The starting design was an antibody Fv against 4a-hydroxytetrahydrobiopterin dehydratase, seated across a patch of helices and loops. No binder described here was made or tested; structures and binding effects alike were computed.

Target sequence: MRTINLYKELIMSCDAKKLDNLTSEDIPEGWKIKEVTGIGQLVKEFKFKNFVTAMHFSNEIAELAELHNHHPMIISEWGKVTLYWWTHTAKGVSALDIKLAQLSDELSTS

Starting design: VH: QVQLQQPGAELVKPGASVKLSCKASGYTSTLYRIHWVKQRPGHGLEWIGEIIMDNGNANYNEKIQKKATLTADKSSSTAFMQLSSLTSEDSAVYYCARSDLTSGMDVWGAGTTVTVSS VL: DILLTQSPAILSVSPGERVSFSCRASQSIFKMLHWYQQRTNGSPRLLIKYASESMSGIPSRFSGSGSGTDFTLSINSVESEDIANYYCQQVLSSQVTFGSGTKLEIK

Co-folded model of the target and the binder:
Amino acid sequence: MRTINLYKELIMSCDAKKLDNLTSEDIPEGWKIKEVTGIGQLVKEFKFKNFVTAMHFSNEIAELAELHNHHPMIISEWGKVTLYWWTHTAKGVSALDIKLAQLSDELSTS
Amino acid sequence: QVQLQQPGAELVKPGASVKLSCKASGYTSTLYRIHWVKQRPGHGLEWIGEIIMDNGNANYNEKIQKKATLTADKSSSTAFMQLSSLTSEDSAVYYCARSDLTSGMDVWGAGTTVTVSS
Amino acid sequence: DILLTQSPAILSVSPGERVSFSCRASQSIFKMLHWYQQRTNGSPRLLIKYASESMSGIPSRFSGSGSGTDFTLSINSVESEDIANYYCQQVLSSQVTFGSGTKLEIK
Repeated sequence: MRTINLYKELIMSCDAKKLDNLTSEDIPEGWKIKEVTGIGQLVKEFKFKNFVTAMHFSNEIAELAELHNHHPMIISEWGKVTLYWWTHTAKGVSALDIKLAQLSDELSTS
Repeated sequence: QVQLQQPGAELVKPGASVKLSCKASGYTSTLYRIHWVKQRPGHGLEWIGEIIMDNGNANYNEKIQKKATLTADKSSSTAFMQLSSLTSEDSAVYYCARSDLTSGMDVWGAGTTVTVSS
Repeated sequence: DILLTQSPAILSVSPGERVSFSCRASQSIFKMLHWYQQRTNGSPRLLIKYASESMSGIPSRFSGSGSGTDFTLSINSVESEDIANYYCQQVLSSQVTFGSGTKLEIK
């Protein structure tokens, strides 16, 4: 039992390796790579009608993050949410970050 | 246009291993996933796992007994799946399918029919 | 562990009829669901991504809807070339799963 859980955790972290050849064509529309303290991060701003709708979106992002055991930085402001996806162990952007960025876009249109 | 080429058939003996290939062509990037999907006769689709061509990261279906090992050769744009310790229950069509990092499996190979003969 | 239940297993309709395929998830998957068509002896083909986004080249008679746990693929006027198995797939989890499929037959 315990060994299986550890193996599962190690498997999940493998999808989190840094991508070597990332260009703007390889990331979801509207996202960009921004260096924060020397680490590349996927960043996008989402616009909303007011603070309540911004917070609702942020809570949906939190649910997504918990399901993947992978967490973004979320800045919620009146009418705007800014998301940062990156992988600490990769010190940059991984394929998981790109998947979560795409899923974030799909949540913003529901 | 983007295509995935798979050999049509593989005949193998019980207990042996087989290595299936999936050659990608028409791509300008290595930032995509190659998925492997098993389909036994008269059955649905079973996801085996995926591999990212850029860095060789693989992720496997945790609910089935691991029989597959996924590898990638970026320089030849070819993904491989090795199936080990074959039994008759491994007789199936094995598809490879491509997704970019943001979308679903939008390109599929024709599949390789693996027959495990007694 | 996200289970996808497709019903019914077989749909039998006449040409020109409207048909709907049901896919139900065991938990909310938001809009993170894709639909595939597989004709006899063919490879699967992606029809609809993220519940409702039609892929390029897919006939306009195909459409998808739903979110959360209940999803529907529709063909508004069935044609003989639509004889196939139809599968839903969830992509919320890193553990990809497919539904069991619905076979479309035409009388």

Binder residues carry H: for the heavy chain or L: for the light, and unprefixed residues are the target's. Numbering is sequential along each chain.

The heavy chain's first two CDRs lay mainly along the stretch from Cys14 to Asp26, while CDR-H3 reached Leu19, Pro28 and the helix bearing Ala95, Ile98 and Gln102. The light chain continued along that helix, from Lys99 to Leu107, and also met Leu67 and His68. Each round altered the best design so far, called the template.

In round 1, H:S29L left the predicted hold on the target far looser than the template's. H:Ser29 had hydrogen-bonded to Asp26, and the variant could not be placed reliably. Leucine has no hydroxyl to offer the carboxylate, which may explain the loss.

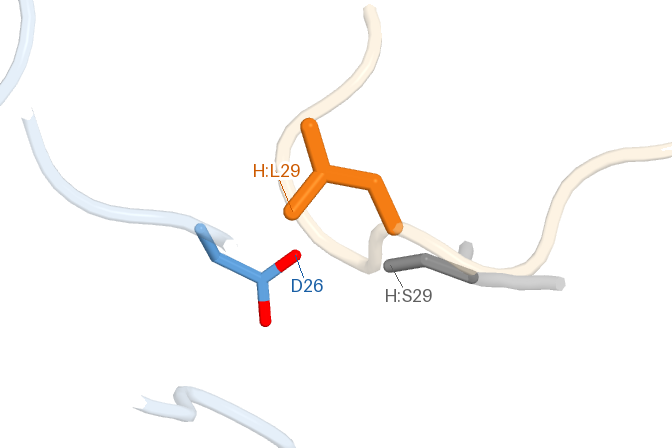
H:S29L beside Asp26, with the variant laid onto the earlier design's pose, the old side chain gray, the new one orange and the target blue. Throughout, dashed lines are the polar contacts of just the one model drawn; a bond that most other predictions lack is treated as absent in the text.

The short version for H:R33Y, in round 2, was likely much worse binding. H:Arg33 in CDR-H1 had formed a salt bridge with Asp15. No dependable pose emerged with tyrosine, whose neutral ring presumably could not stand in for that charge pairing.

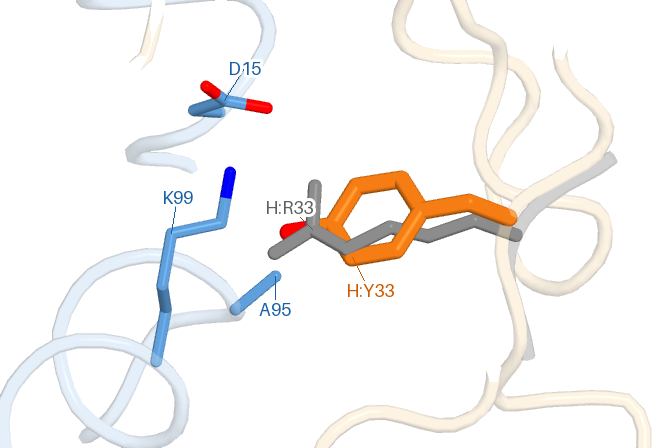
H:R33Y with target residues Asp15, Ala95 and Lys99.

With H:N57K, in round 3, the modelled binder appeared to bind far less tightly. H:Asn57 in CDR-H2 had hydrogen-bonded to the Cys14 backbone and rested against Cys14 and Lys17. The variant's placement was uncertain, but a longer, positive side chain near Lys17 could plausibly cause repulsion.

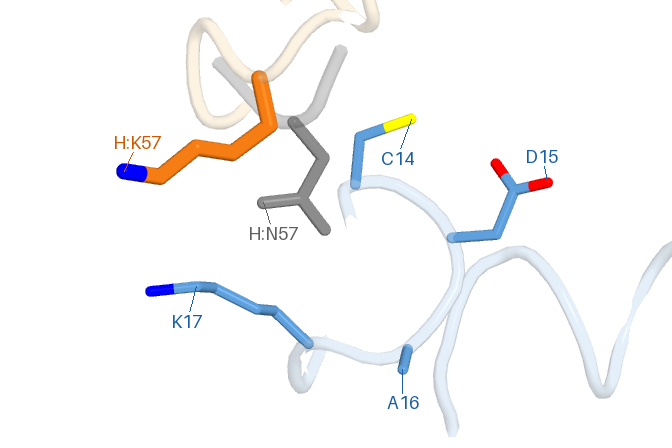
H:N57K alongside Cys14, Asp15, Ala16 and Lys17.

Predicted binding after H:L101I, in round 4, was weaker. H:Leu101 in CDR-H3 had nestled against the hydrophobic Leu19, Ala95 and Ile98, whereas the variant found no convincing position. Isoleucine is similarly greasy but branches closer to the backbone, so shape probably mattered here.

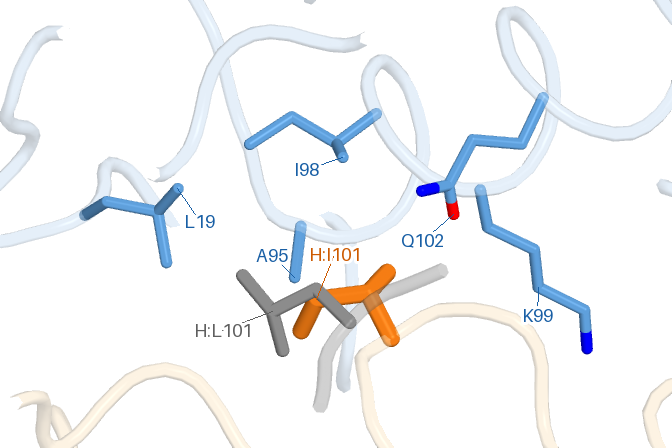
H:L101I among Leu19, Ala95, Ile98, Lys99 and Gln102.

Modelling H:N55E in round 5 suggested roughly unchanged binding, and the template was kept. H:Asn55 in CDR-H2 had only grazed Lys17, Lys18 and Leu19; glutamate brushed Leu19 alone. Elsewhere, H:Leu31 came off Leu19, and H:Asp54 lost both its hydrogen bond to the Asp20 backbone and its closeness to that residue's negative charge. Those effects may have offset one another.

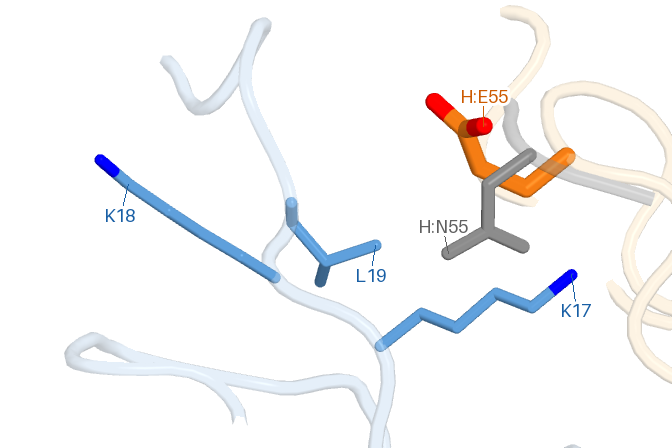
H:N55E next to Lys17, Lys18 and Leu19.

What L:F30T did to computed binding in round 6 was reduce it sharply. L:Phe30 in CDR-L1 had leaned on Leu107, and the threonine variant had no trustworthy pose. A small, branched side chain probably could not cover the leucine as the ring had.

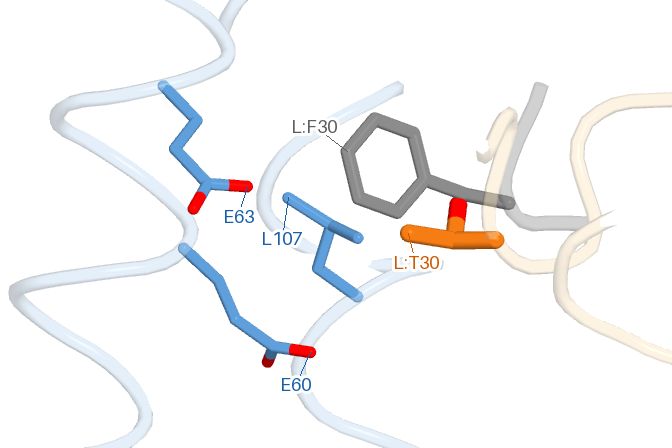
L:F30T with Glu60, Glu63 and Leu107.

In round 7, L:E53F left the modelled grip much looser. L:Glu53 in CDR-L2 had sat near Glu106, a pairing of like charges that phenylalanine would remove. The variant could not be positioned with confidence, and the contacts did not explain the result.

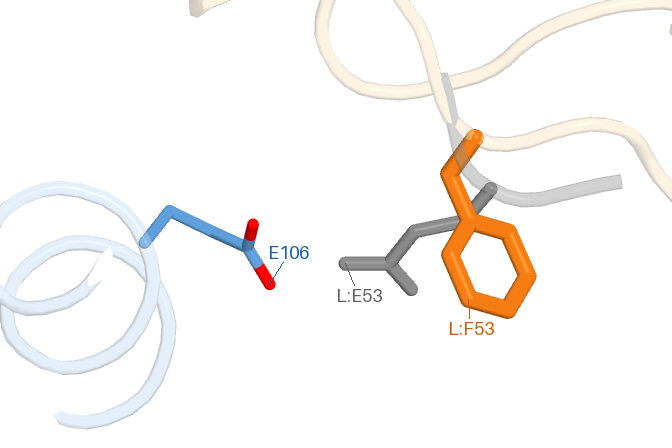
L:E53F and the target's Glu106.

For L:S94G in round 8, the prediction in brief was worse binding. L:Ser94 in CDR-L3 had skimmed Met12, His68 and Lys99, and glycine stayed faintly in touch with the latter two. Meanwhile, H:Thr102 traded Pro28 for Ile98. These shifts offered no clear cause, though glycine may have made the loop more flexible.

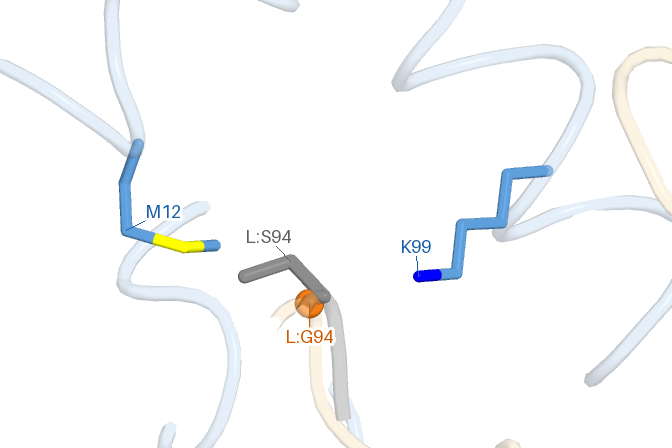
L:S94G near Met12 and Lys99.

With H:D54T, in round 9, the binder was predicted to bind far less tightly. H:Asp54 in CDR-H2 had pressed against Asp20 and hydrogen-bonded to its backbone and to Asn21. Threonine yielded no reliable arrangement, suggesting that those bonds were worth more than relief from the neighboring negative charge.

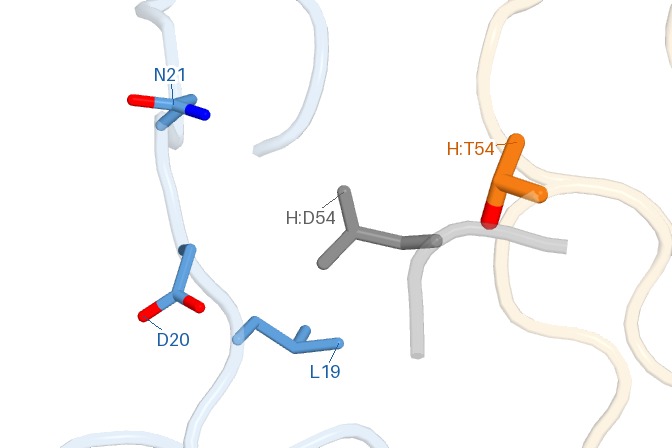
H:D54T beside Leu19, Asp20 and Asn21.

Computed binding after H:L31I, in round 10, was stronger, and the variant became the template. H:Leu31 in CDR-H1 had lain against Leu19, Leu22 and Asp26; isoleucine kept them all and added Asn21. Its different branching seemed to fit this partly hydrophobic surface more closely without adding bulk.

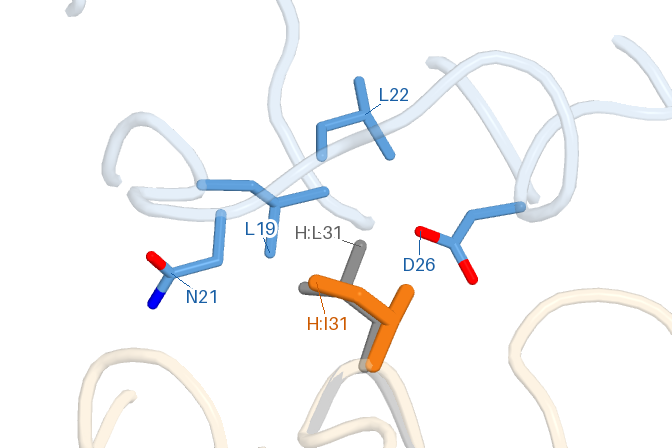
H:L31I with Leu19, Asn21, Leu22 and Asp26.

Modelling H:N57D in round 11 suggested better binding, so it joined H:L31I in the template. Where asparagine had bonded to the Cys14 backbone, aspartate bonded to the Lys17 backbone, staying against Lys17 and leaving Cys14. A short, negative side chain probably suited the nearby lysine, which would also fit the poor showing of H:N57K.

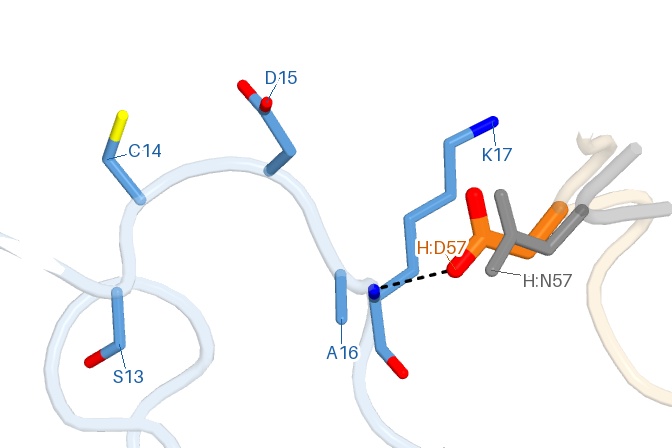
H:N57D along the target stretch from Ser13 to Lys17.

What H:I31T did to predicted binding in round 12 was cut it severely. Threonine hydrogen-bonded to Asp26 and remained against it, but gave up isoleucine's contacts with Leu19, Asn21 and Leu22. H:Leu101 also left Ala95, and L:Lys31 lost its packing and salt bridge with Glu106. The new polar bond apparently could not repay the lost hydrophobic contact.

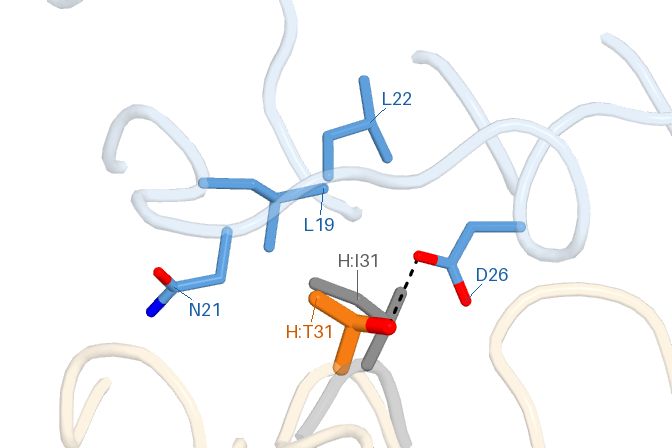
H:I31T facing Leu19, Asn21, Leu22 and Asp26.

In round 13, H:I31Y left the expected hold far looser than the template's. Isoleucine's fit against Leu19, Asn21, Leu22 and Asp26 gave way to an unsettled pose. Tyrosine was probably too large for a site where threonine had seemed too small or polar.

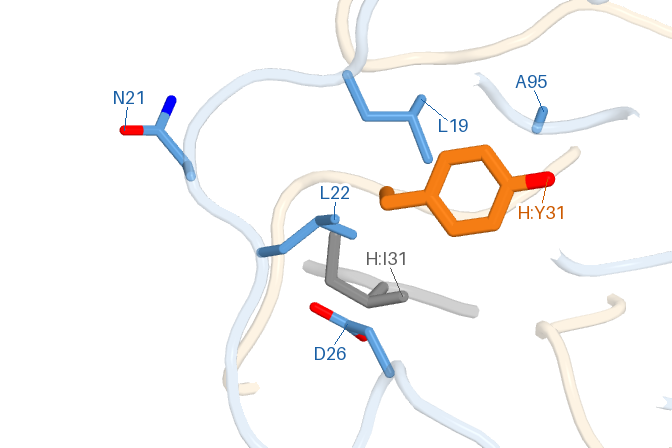
H:I31Y shown with Leu19, Asn21, Leu22, Asp26 and Ala95.

The short version for H:N55Q, in round 14, was much worse predicted binding. In this template H:Asn55 hydrogen-bonded to the backbones of Lys17 and Lys18, while the longer glutamine merely rested on Lys17. H:Ile31 also lost Asn21, and H:Asp54 lost Leu19 and its bond to the Asp20 backbone. The position may have tolerated glutamate earlier because asparagine had not yet formed its backbone bonds.

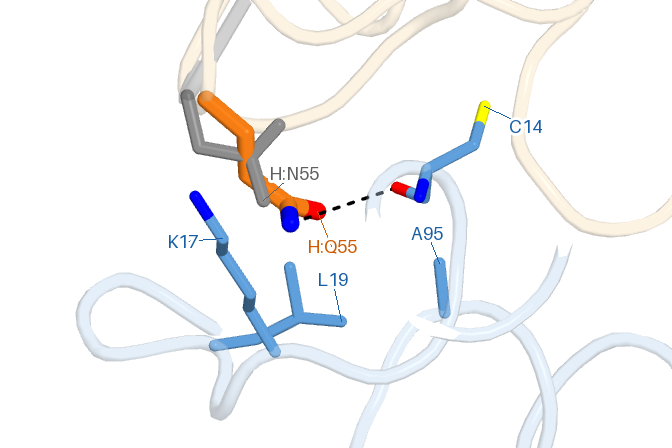
H:N55Q with Cys14, Lys17, Leu19 and Ala95, the old binder laid onto the new pose.

With L:F30H, in round 15, the modelled binder appeared to bind more tightly, and the replacement was kept. The template's L:Phe30 had touched Glu60 as well as Leu107; histidine retained only Leu107, and L:Met32 came away from Glu106. Those losses did not explain the gain. Unlike threonine, histidine preserved a flat ring against the leucine, and its polarity may have suited the acidic surroundings better than phenylalanine did.

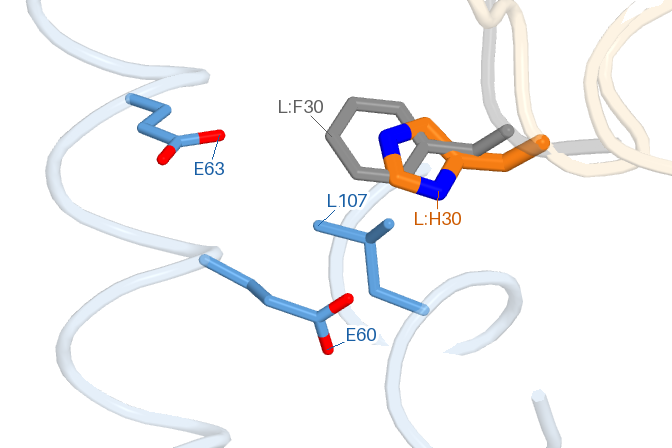
L:F30H near Glu60, Glu63 and Leu107.

The best design overall carried H:L31I/H:N57D/L:F30H. It was predicted to bind far better than the start, and its interface was modelled with confidence.

Final design: VH: QVQLQQPGAELVKPGASVKLSCKASGYTSTIYRIHWVKQRPGHGLEWIGEIIMDNGDANYNEKIQKKATLTADKSSSTAFMQLSSLTSEDSAVYYCARSDLTSGMDVWGAGTTVTVSS VL: DILLTQSPAILSVSPGERVSFSCRASQSIHKMLHWYQQRTNGSPRLLIKYASESMSGIPSRFSGSGSGTDFTLSINSVESEDIANYYCQQVLSSQVTFGSGTKLEIK

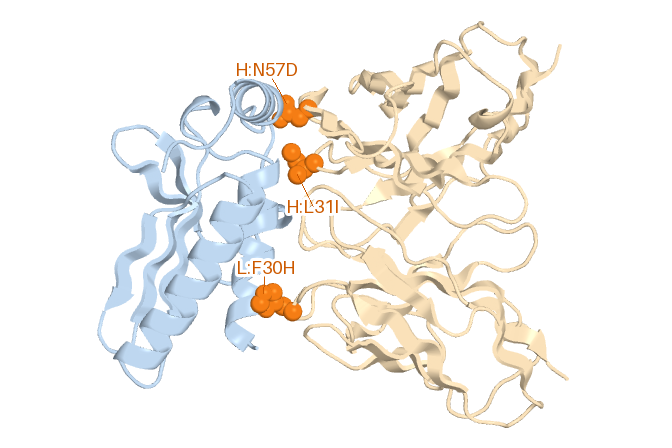
The whole final complex, with the target pale blue, the binder pale orange and the side chains that differ from the start as orange spheres.

Around the target's Leu19, the predictions favored aliphatic side chains of particular shape: isoleucine at H:31, reaching Leu22, and leucine at H:101, against Ala95 and Ile98. Along the loop from Lys17 to Asn21 they favored short polar residues that bond to backbone, namely H:Asp54, H:Asn55 and H:Asp57. Against Leu107 they favored a ring at L:30, with histidine the best of those tried. The final model also had L:Met32 and L:Tyr50 on that helix, CDR-L3 hydrogen-bonded to His68 and Lys99, and H:Lys74 paired with Asp20, though these contacts went largely untested.

The predictions argued against a small polar or bulky aromatic residue at H:31, lysine at H:57, glutamine at H:55, threonine at H:54 or L:30, isoleucine at H:101 and glycine at L:94. They also favored leaving H:Ser29, H:Arg33 and L:Glu53 alone: none showed a clearly favorable contact in the final model, yet the one replacement tried at each was predicted to weaken binding greatly.